# Designing a minibinder against a mannose-6-phosphate isomerase domain protein

The target is a mannose-6-phosphate isomerase type II C-terminal domain-containing protein from a Gammaproteobacteria bacterium.

Target sequence: MLSLSFISLAYHGELILETRVKRPWGYYRVIHTIGKTIKVKELVIEPGKSLSNQRHFKRSEMWYVVKGKCMVNDDILSPLTESYNIPAKTWHRGYNPFNESCHIIEVQHGIECIEEDIEVNNN

Starting binder: DEDEEEREEEMMERIFELELRFFKEIAKAAEYYPRAFAKAGDEGWEELMEEFEEELERIAEEYEEVMEEMEEEEEEQEEEEEEEEDAA

Computed backbone of the complex, before any changes:
Amino acid sequence: MLSLSFISLAYHGELILETRVKRPWGYYRVIHTIGKTIKVKELVIEPGKSLSNQRHFKRSEMWYVVKGKCMVNDDILSPLTESYNIPAKTWHRGYNPFNESCHIIEVQHGIECIEEDIEVNNN
Amino acid sequence: DEDEEEREEEMMERIFELELRFFKEIAKAAEYYPRAFAKAGDEGWEELMEEFEEELERIAEEYEEVMEEMEEEEEEQEEEEEEEEDAA
Repeated sequence: MLSLSFISLAYHGELILETRVKRPWGYYRVIHTIGKTIKVKELVIEPGKSLSNQRHFKRSEMWYVVKGKCMVNDDILSPLTESYNIPAKTWHRGYNPFNESCHIIEVQHGIECIEEDIEVNNN
Repeated sequence: DEDEEEREEEMMERIFELELRFFKEIAKAAEYYPRAFAKAGDEGWEELMEEFEEELERIAEEYEEVMEEMEEEEEEQEEEEEEEEDAA
């Protein structure tokens, strides 16, 4: 028995090589957007992998680890820790020095949540 | 001029309050599920993720409905202003 959400996931899963954005560190996918000011993503960081050191000018982010563990700068995040707030214009690097995949719900909020709003610092 | 500025300010305030309301709903849902995931362990994780995504869909649909209502009110206001101008 398939619910509408199962059908939607299966449909998107079959088309979906297009909704997961594969990266050298794992992947992300956009779960939902509300207007232009809220975007919810899942990030999956594989063991031993790292995002770039980055910042955003038009949004803040809150990270909620739902499976595994990761680091953001010097802080460890896990399902047992509180949400982690990353204000706009703050340099941050998420990385997984642990031995299991880390799944993160990232809630973006700001004037405009677009993927082009990014500055990268090459370490 | 003052009436138009007041109407624009009121609309921006309504949009801001709407977005803040839905951000708080998203944040509340997002805060709940990490704790639920920690309790469920590996076997329940996929079902909890699906529940979270369904909750997000419900929140987004309500947002879209409210936005449509605001657009209809704006269209009605513009029609009333056009009728008053033509009548003058």

All structures here are modeled, so every effect on binding is a prediction rather than a measurement.

## Helix 2 and the target's Arg29–His32 strand

Is E57R likely to strengthen binding over the reference, the best design so far and for now the starting binder? No, it probably weakens it. Binder Glu57 hydrogen-bonds to target His32, whereas arginine only rests against it. Binder Phe23 gains target Met62, but Phe52 loses target Val40. The histidine seems to prefer a hydrogen-bond acceptor.

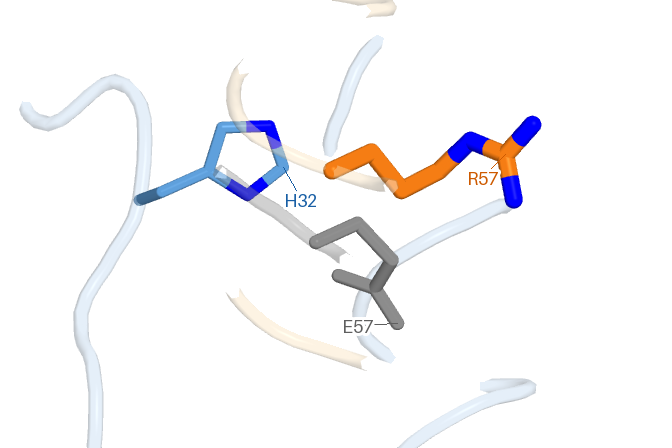
E57R beside target His32, with the old side chain gray, the new one orange and target residues blue. Each close-up shows one of several predicted models, with close polar atoms joined by dashes; the text goes by what most predictions agree on, which may be fewer bonds.

Say we build A30G+E53D+E54G into the binder: gain, loss or no real change? A large predicted loss, with no reliable binding arrangement. In the reference, Ala30 touches target Tyr64, and Glu53 lies on target Ile31 and forms a salt bridge with target Arg29. Glu54 has no steady partner. Aspartate may be too short for the bridge, and glycines may loosen both helices.

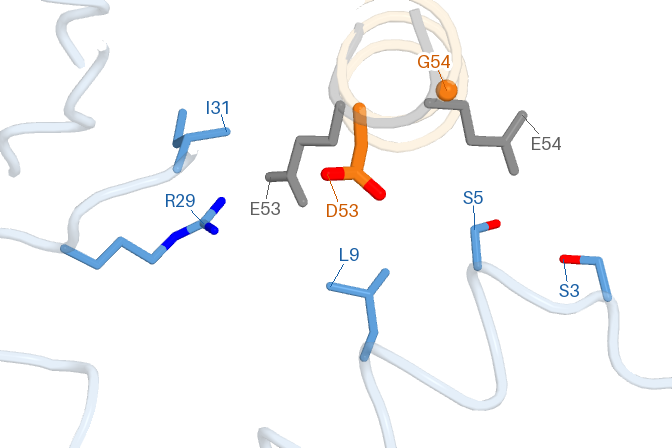
E53D and E54G overlaid on the reference pose, near target Arg29 and Ile31.

Is predicted binding lost with F52T+L56R+Y63L? Yes, it is expected to fall sharply, and the model cannot place the binder with confidence. Binder Phe52 covers target Val40 and Ile105, Leu56 meets target Ile31, His32 and Val40, and Tyr63 meets target Ile34. Polar replacements probably suit this greasy surface poorly, though no single mutation can be blamed.

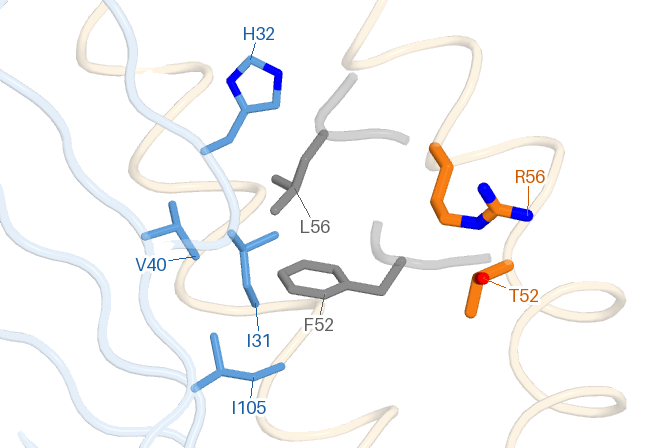
L56R and F52T overlaid on the reference pose, near target Ile31, His32, Val40 and Ile105.

Is A30V+E53R+Y63M predicted to bind more weakly than the reference, or more strongly? Much more weakly, the model suggests, and the docking becomes uncertain. Arginine at binder position 53 could repel target Arg29, but the residues facing target Tyr64 and Ile34 change too.

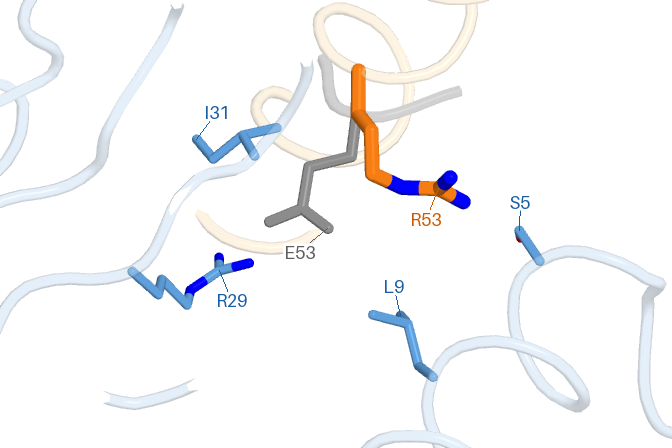
E53R overlaid on the reference pose, near target Arg29 and Ile31.

Would E19A+F52Y+E53M outcompete the reference? No, it is expected to lose badly, with no convincing complex. Alanine cannot make binder Glu19's hydrogen bond to target Thr37, and methionine cannot form the salt bridge to target Arg29. Tyrosine also brings a hydroxyl toward nonpolar target Val40 and Ile105. Any of these could contribute.

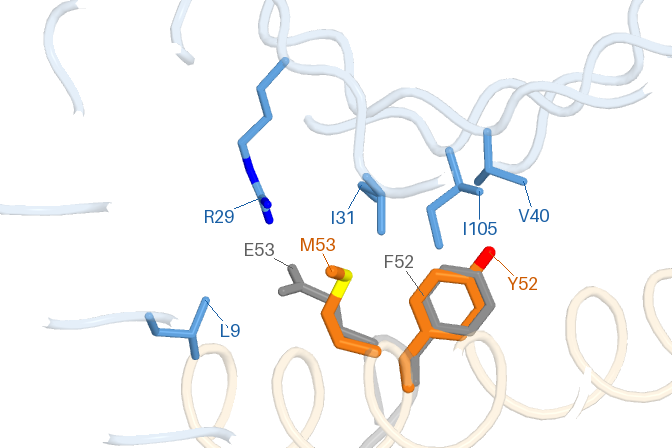
E53M and F52Y overlaid on the reference pose, near target Arg29, Ile31, Val40 and Ile105.

Is P34I+E53D+E54Y likely to strengthen binding? No, it probably weakens it greatly, leaving the binder's placement unresolved. Binder Pro34, which sits against target Tyr64, gives way to a bulkier residue, and the acid facing target Arg29 is shortened. Every variant altering Glu53 fares badly, which suggests that it matters, although it never changes alone.

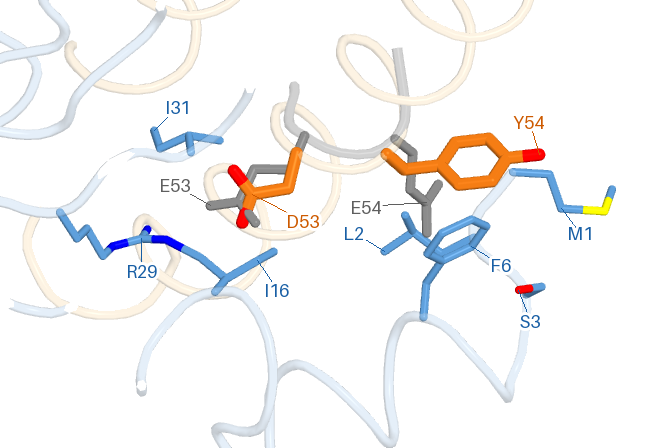
E53D and E54Y, with target residues including Phe6, Ile16, Arg29 and Ile31.

## The two helices around target Ile34 and Ile38

Suppose the binder carries I26V: gain, loss or no real change? A predicted gain, and this variant becomes the reference. On helix 1, Ile26 contacts target Ile34 and Val107; valine keeps Val107 and trades Ile34 for Ile38. Meanwhile, binder Phe23 loses target Ile38 and Leu56 loses target Ile31. The smaller side chain may seat the helix more comfortably, though the contacts alone do not explain the gain.

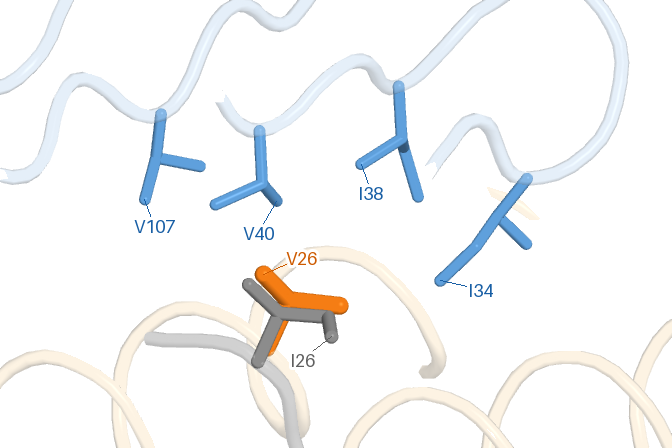
I26V among target Ile34, Ile38, Val40 and Val107.

Is A60T expected to cost the new reference any binding? Yes, predicted binding declines. On helix 2, Ala60 touches target Ile34. Threonine keeps that contact and adds packing and a hydrogen bond with target His32, which also bonds to the backbone of binder Leu56. These additions do not account for a decline; perhaps a branched, polar residue is costly in this stretch of helix.

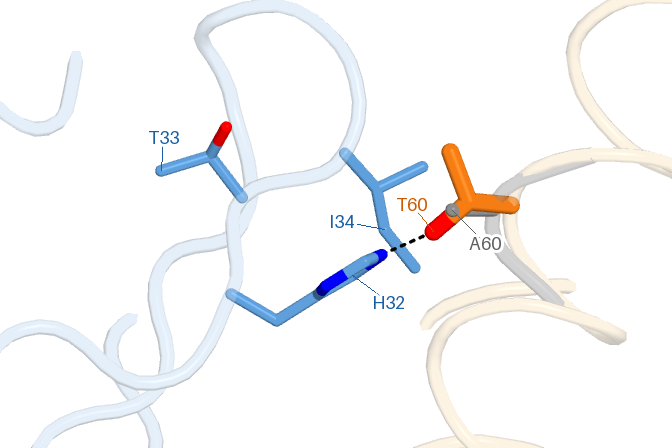
A60T beside target His32, Thr33 and Ile34.

Would A27D+F52R+L56Q be expected to bind more weakly or more strongly? Far more weakly, most likely, as no trustworthy complex emerges. Binder Ala27, which grazes target Tyr64, becomes charged, and both hydrophobic residues over target Val40 turn polar. Burying such groups plausibly costs more than they return.

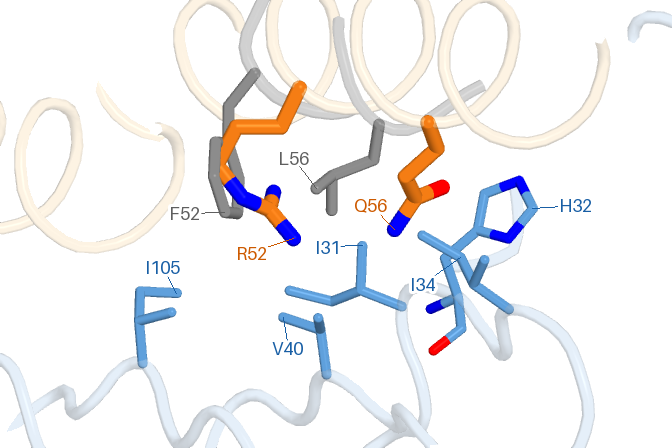
L56Q and F52R overlaid on the reference pose, near target His32, Val40 and Ile105.

Would F22L outcompete the reference? Plausibly not; they look evenly matched in the model, and the mutation is not kept. Binder Phe22 only brushes target Ile38, and leucine brushes both Ile34 and Ile38. Binder Phe23 regains target Ile38 while Ala60 loses target Ile34. Position 22 appears peripheral enough to take either hydrophobic residue.

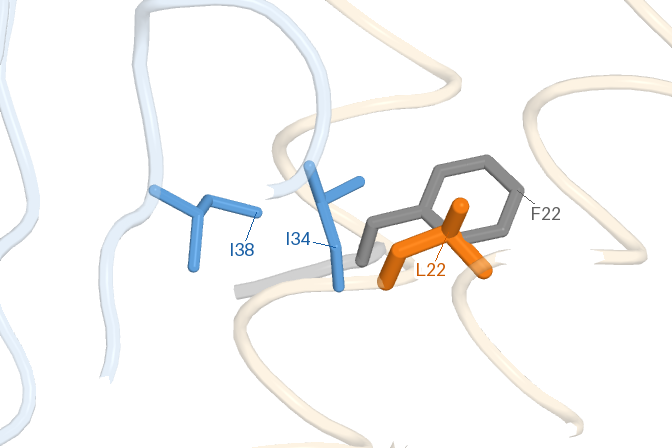
F22L near target Ile34 and Ile38.

Is A27G likely to strengthen binding? No, it probably weakens it. Alanine and glycine both just skim target Tyr64, so the contacts offer no explanation. Glycine's flexibility may destabilize helix 1.

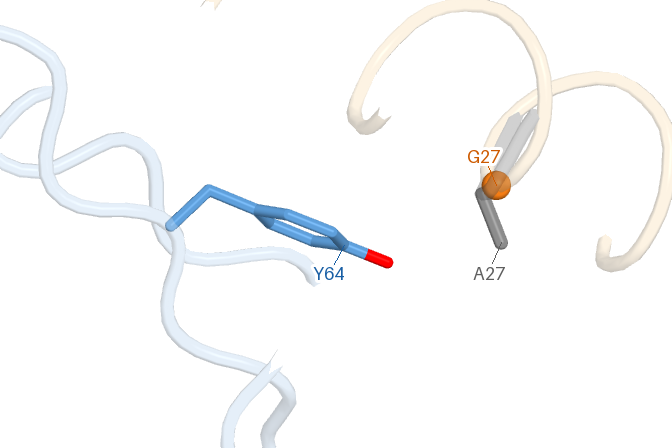
A27G near target Tyr64.

Say we introduce V26F+L56N+A60L: gain, loss or no real change? A large computed loss, without a dependable docking position. Binder Val26, against target Ile38 and Val107, and Ala60, against target Ile34, both grow and may crowd the interface. Asparagine also replaces the leucine covering target His32 and Val40.

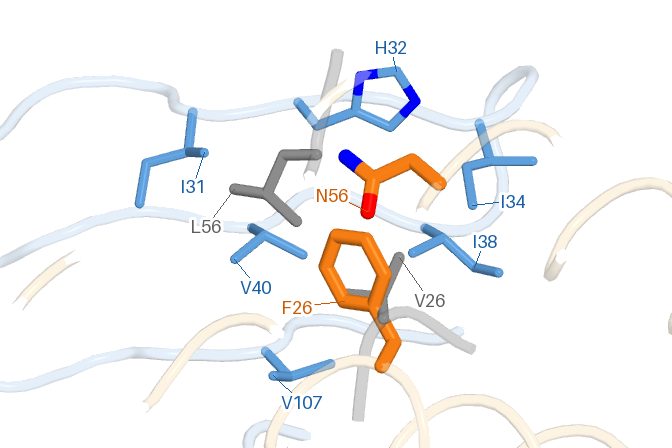
V26F and L56N among target His32, Ile34, Ile38, Val40 and Val107.

## Across the target's sheet toward Met62 and Tyr64

Is modeled binding lost with A27G+M49V+L56I? Yes, it is predicted to decline. Binder Gly27 still skims target Tyr64. Met49 rests on target Leu17, whereas valine only grazes target Arg29. Ile56 retains target His32 but misses Val40. Elsewhere, binder Val26 loses target Ile38 and Ala60 gains target His32. A27G is unfavorable by itself, so the cost of the other mutations is unclear.

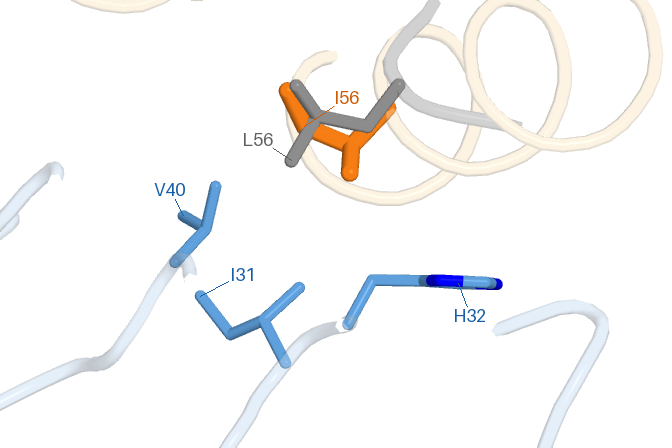
L56I beside target Ile31, His32 and Val40.

Is F23L+W45Y+Y63V predicted to bind more weakly or more strongly? Much more weakly, according to the model, which settles on no clear arrangement. In the reference, Phe23 meets target Met62, Val107 and His109, Trp45 meets target Val66 and Lys67, and Tyr63 meets target Ile34 and Gly35. Shrinking all three aromatics probably leaves too much surface uncovered.

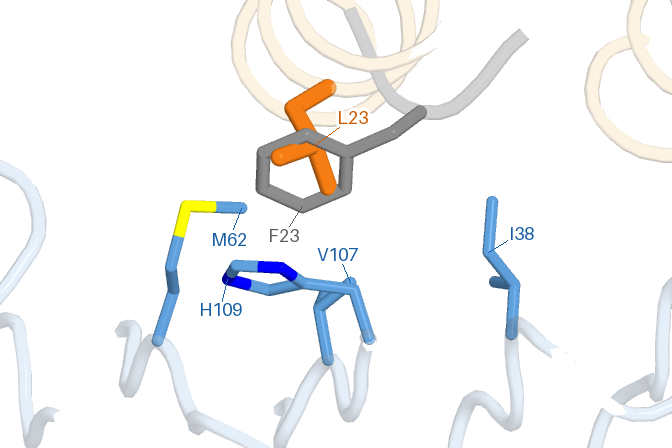
F23L near target Ile38, Met62, Val107 and His109.

Would A27L+P34A+E46D outcompete the reference? Yes, the prediction is that it would, and it becomes the reference. Where binder Ala27 only grazed target Tyr64, leucine reaches target Met62 and Val107. Ala34 keeps Pro34's contact with target Tyr64 but drops Val66, and binder Ala38 gains target Pro79. Neither acid at position 46 has a steady partner. Added hydrophobic packing and a helix relieved of proline could both help, but the mutations are not separated.

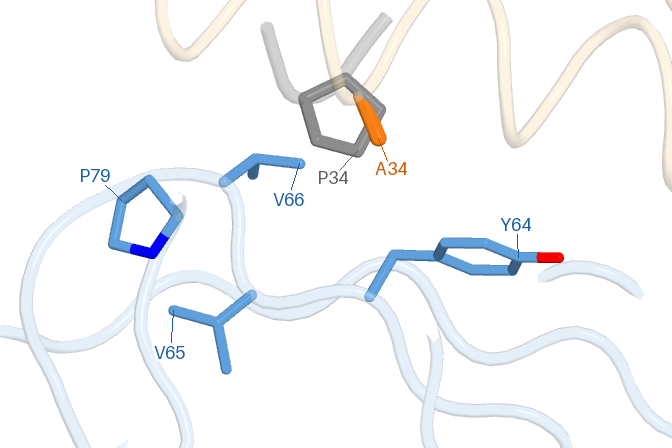
P34A beside target Tyr64, Val65, Val66 and Pro79.

Is F23N+A60T+E71D likely to strengthen binding further? No, it probably weakens it. Binder Asn23 still touches target His109 but offers less nonpolar surface than phenylalanine. Thr60 trades packing on target Ile34 for a hydrogen bond to His32, and position 71 stays without a steady contact. Binder Arg35, Ala38 and Lys39 pick up target Leu80, apparently without compensating. A60T, unfavorable alone earlier, may explain part of the decline.

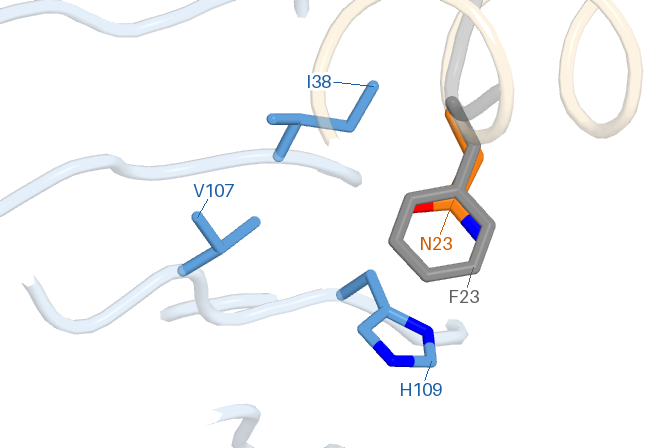
F23N near target Ile38, Val107 and His109.

## What this target wants from a binder

The best design carries I26V+A27L+P34A+E46D. It is predicted to bind far better than the starting binder, through a confidently modeled interface.

Final binder: DEDEEEREEEMMERIFELELRFFKEVLKAAEYYARAFAKAGDEGWDELMEEFEEELERIAEEYEEVMEEMEEEEEEQEEEEEEEEDAA

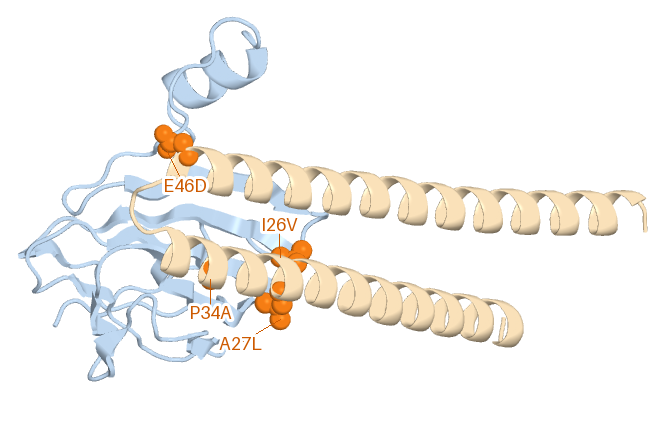
The final complex, with the target pale blue, the binder pale orange and side chains that differ from the start as orange spheres.

The predictions favor hydrophobic side chains of the right size across the target's sheet. On helix 1, that means valine at 26 against target Ile38 and Val107 and, with less certainty, leucine at 27 against Met62 and Val107. Small residues at 30 and 34 face target Tyr64, while Phe23 meets target His109 and Phe37 meets Val66. On helix 2, Trp45 covers target Val66, Lys67 and His103, Phe52 and Leu56 share target Val40, and Ile59, Ala60 and Tyr63 gather around target Ile34.

The favored design also keeps acidic partners for the target's polar residues: binder Glu19 for Thr37, Asp42 for Lys67, Glu53 for Arg29 and Glu57 for His32.

Single mutations argue, in the models, against glycine at 27, arginine at 57 and threonine at 60, even though that threonine adds a hydrogen bond. Combined mutations caution more loosely against polar residues at 52 and 56, replacing Glu53, adding bulk at 26 and 60, and shrinking the interface aromatics together.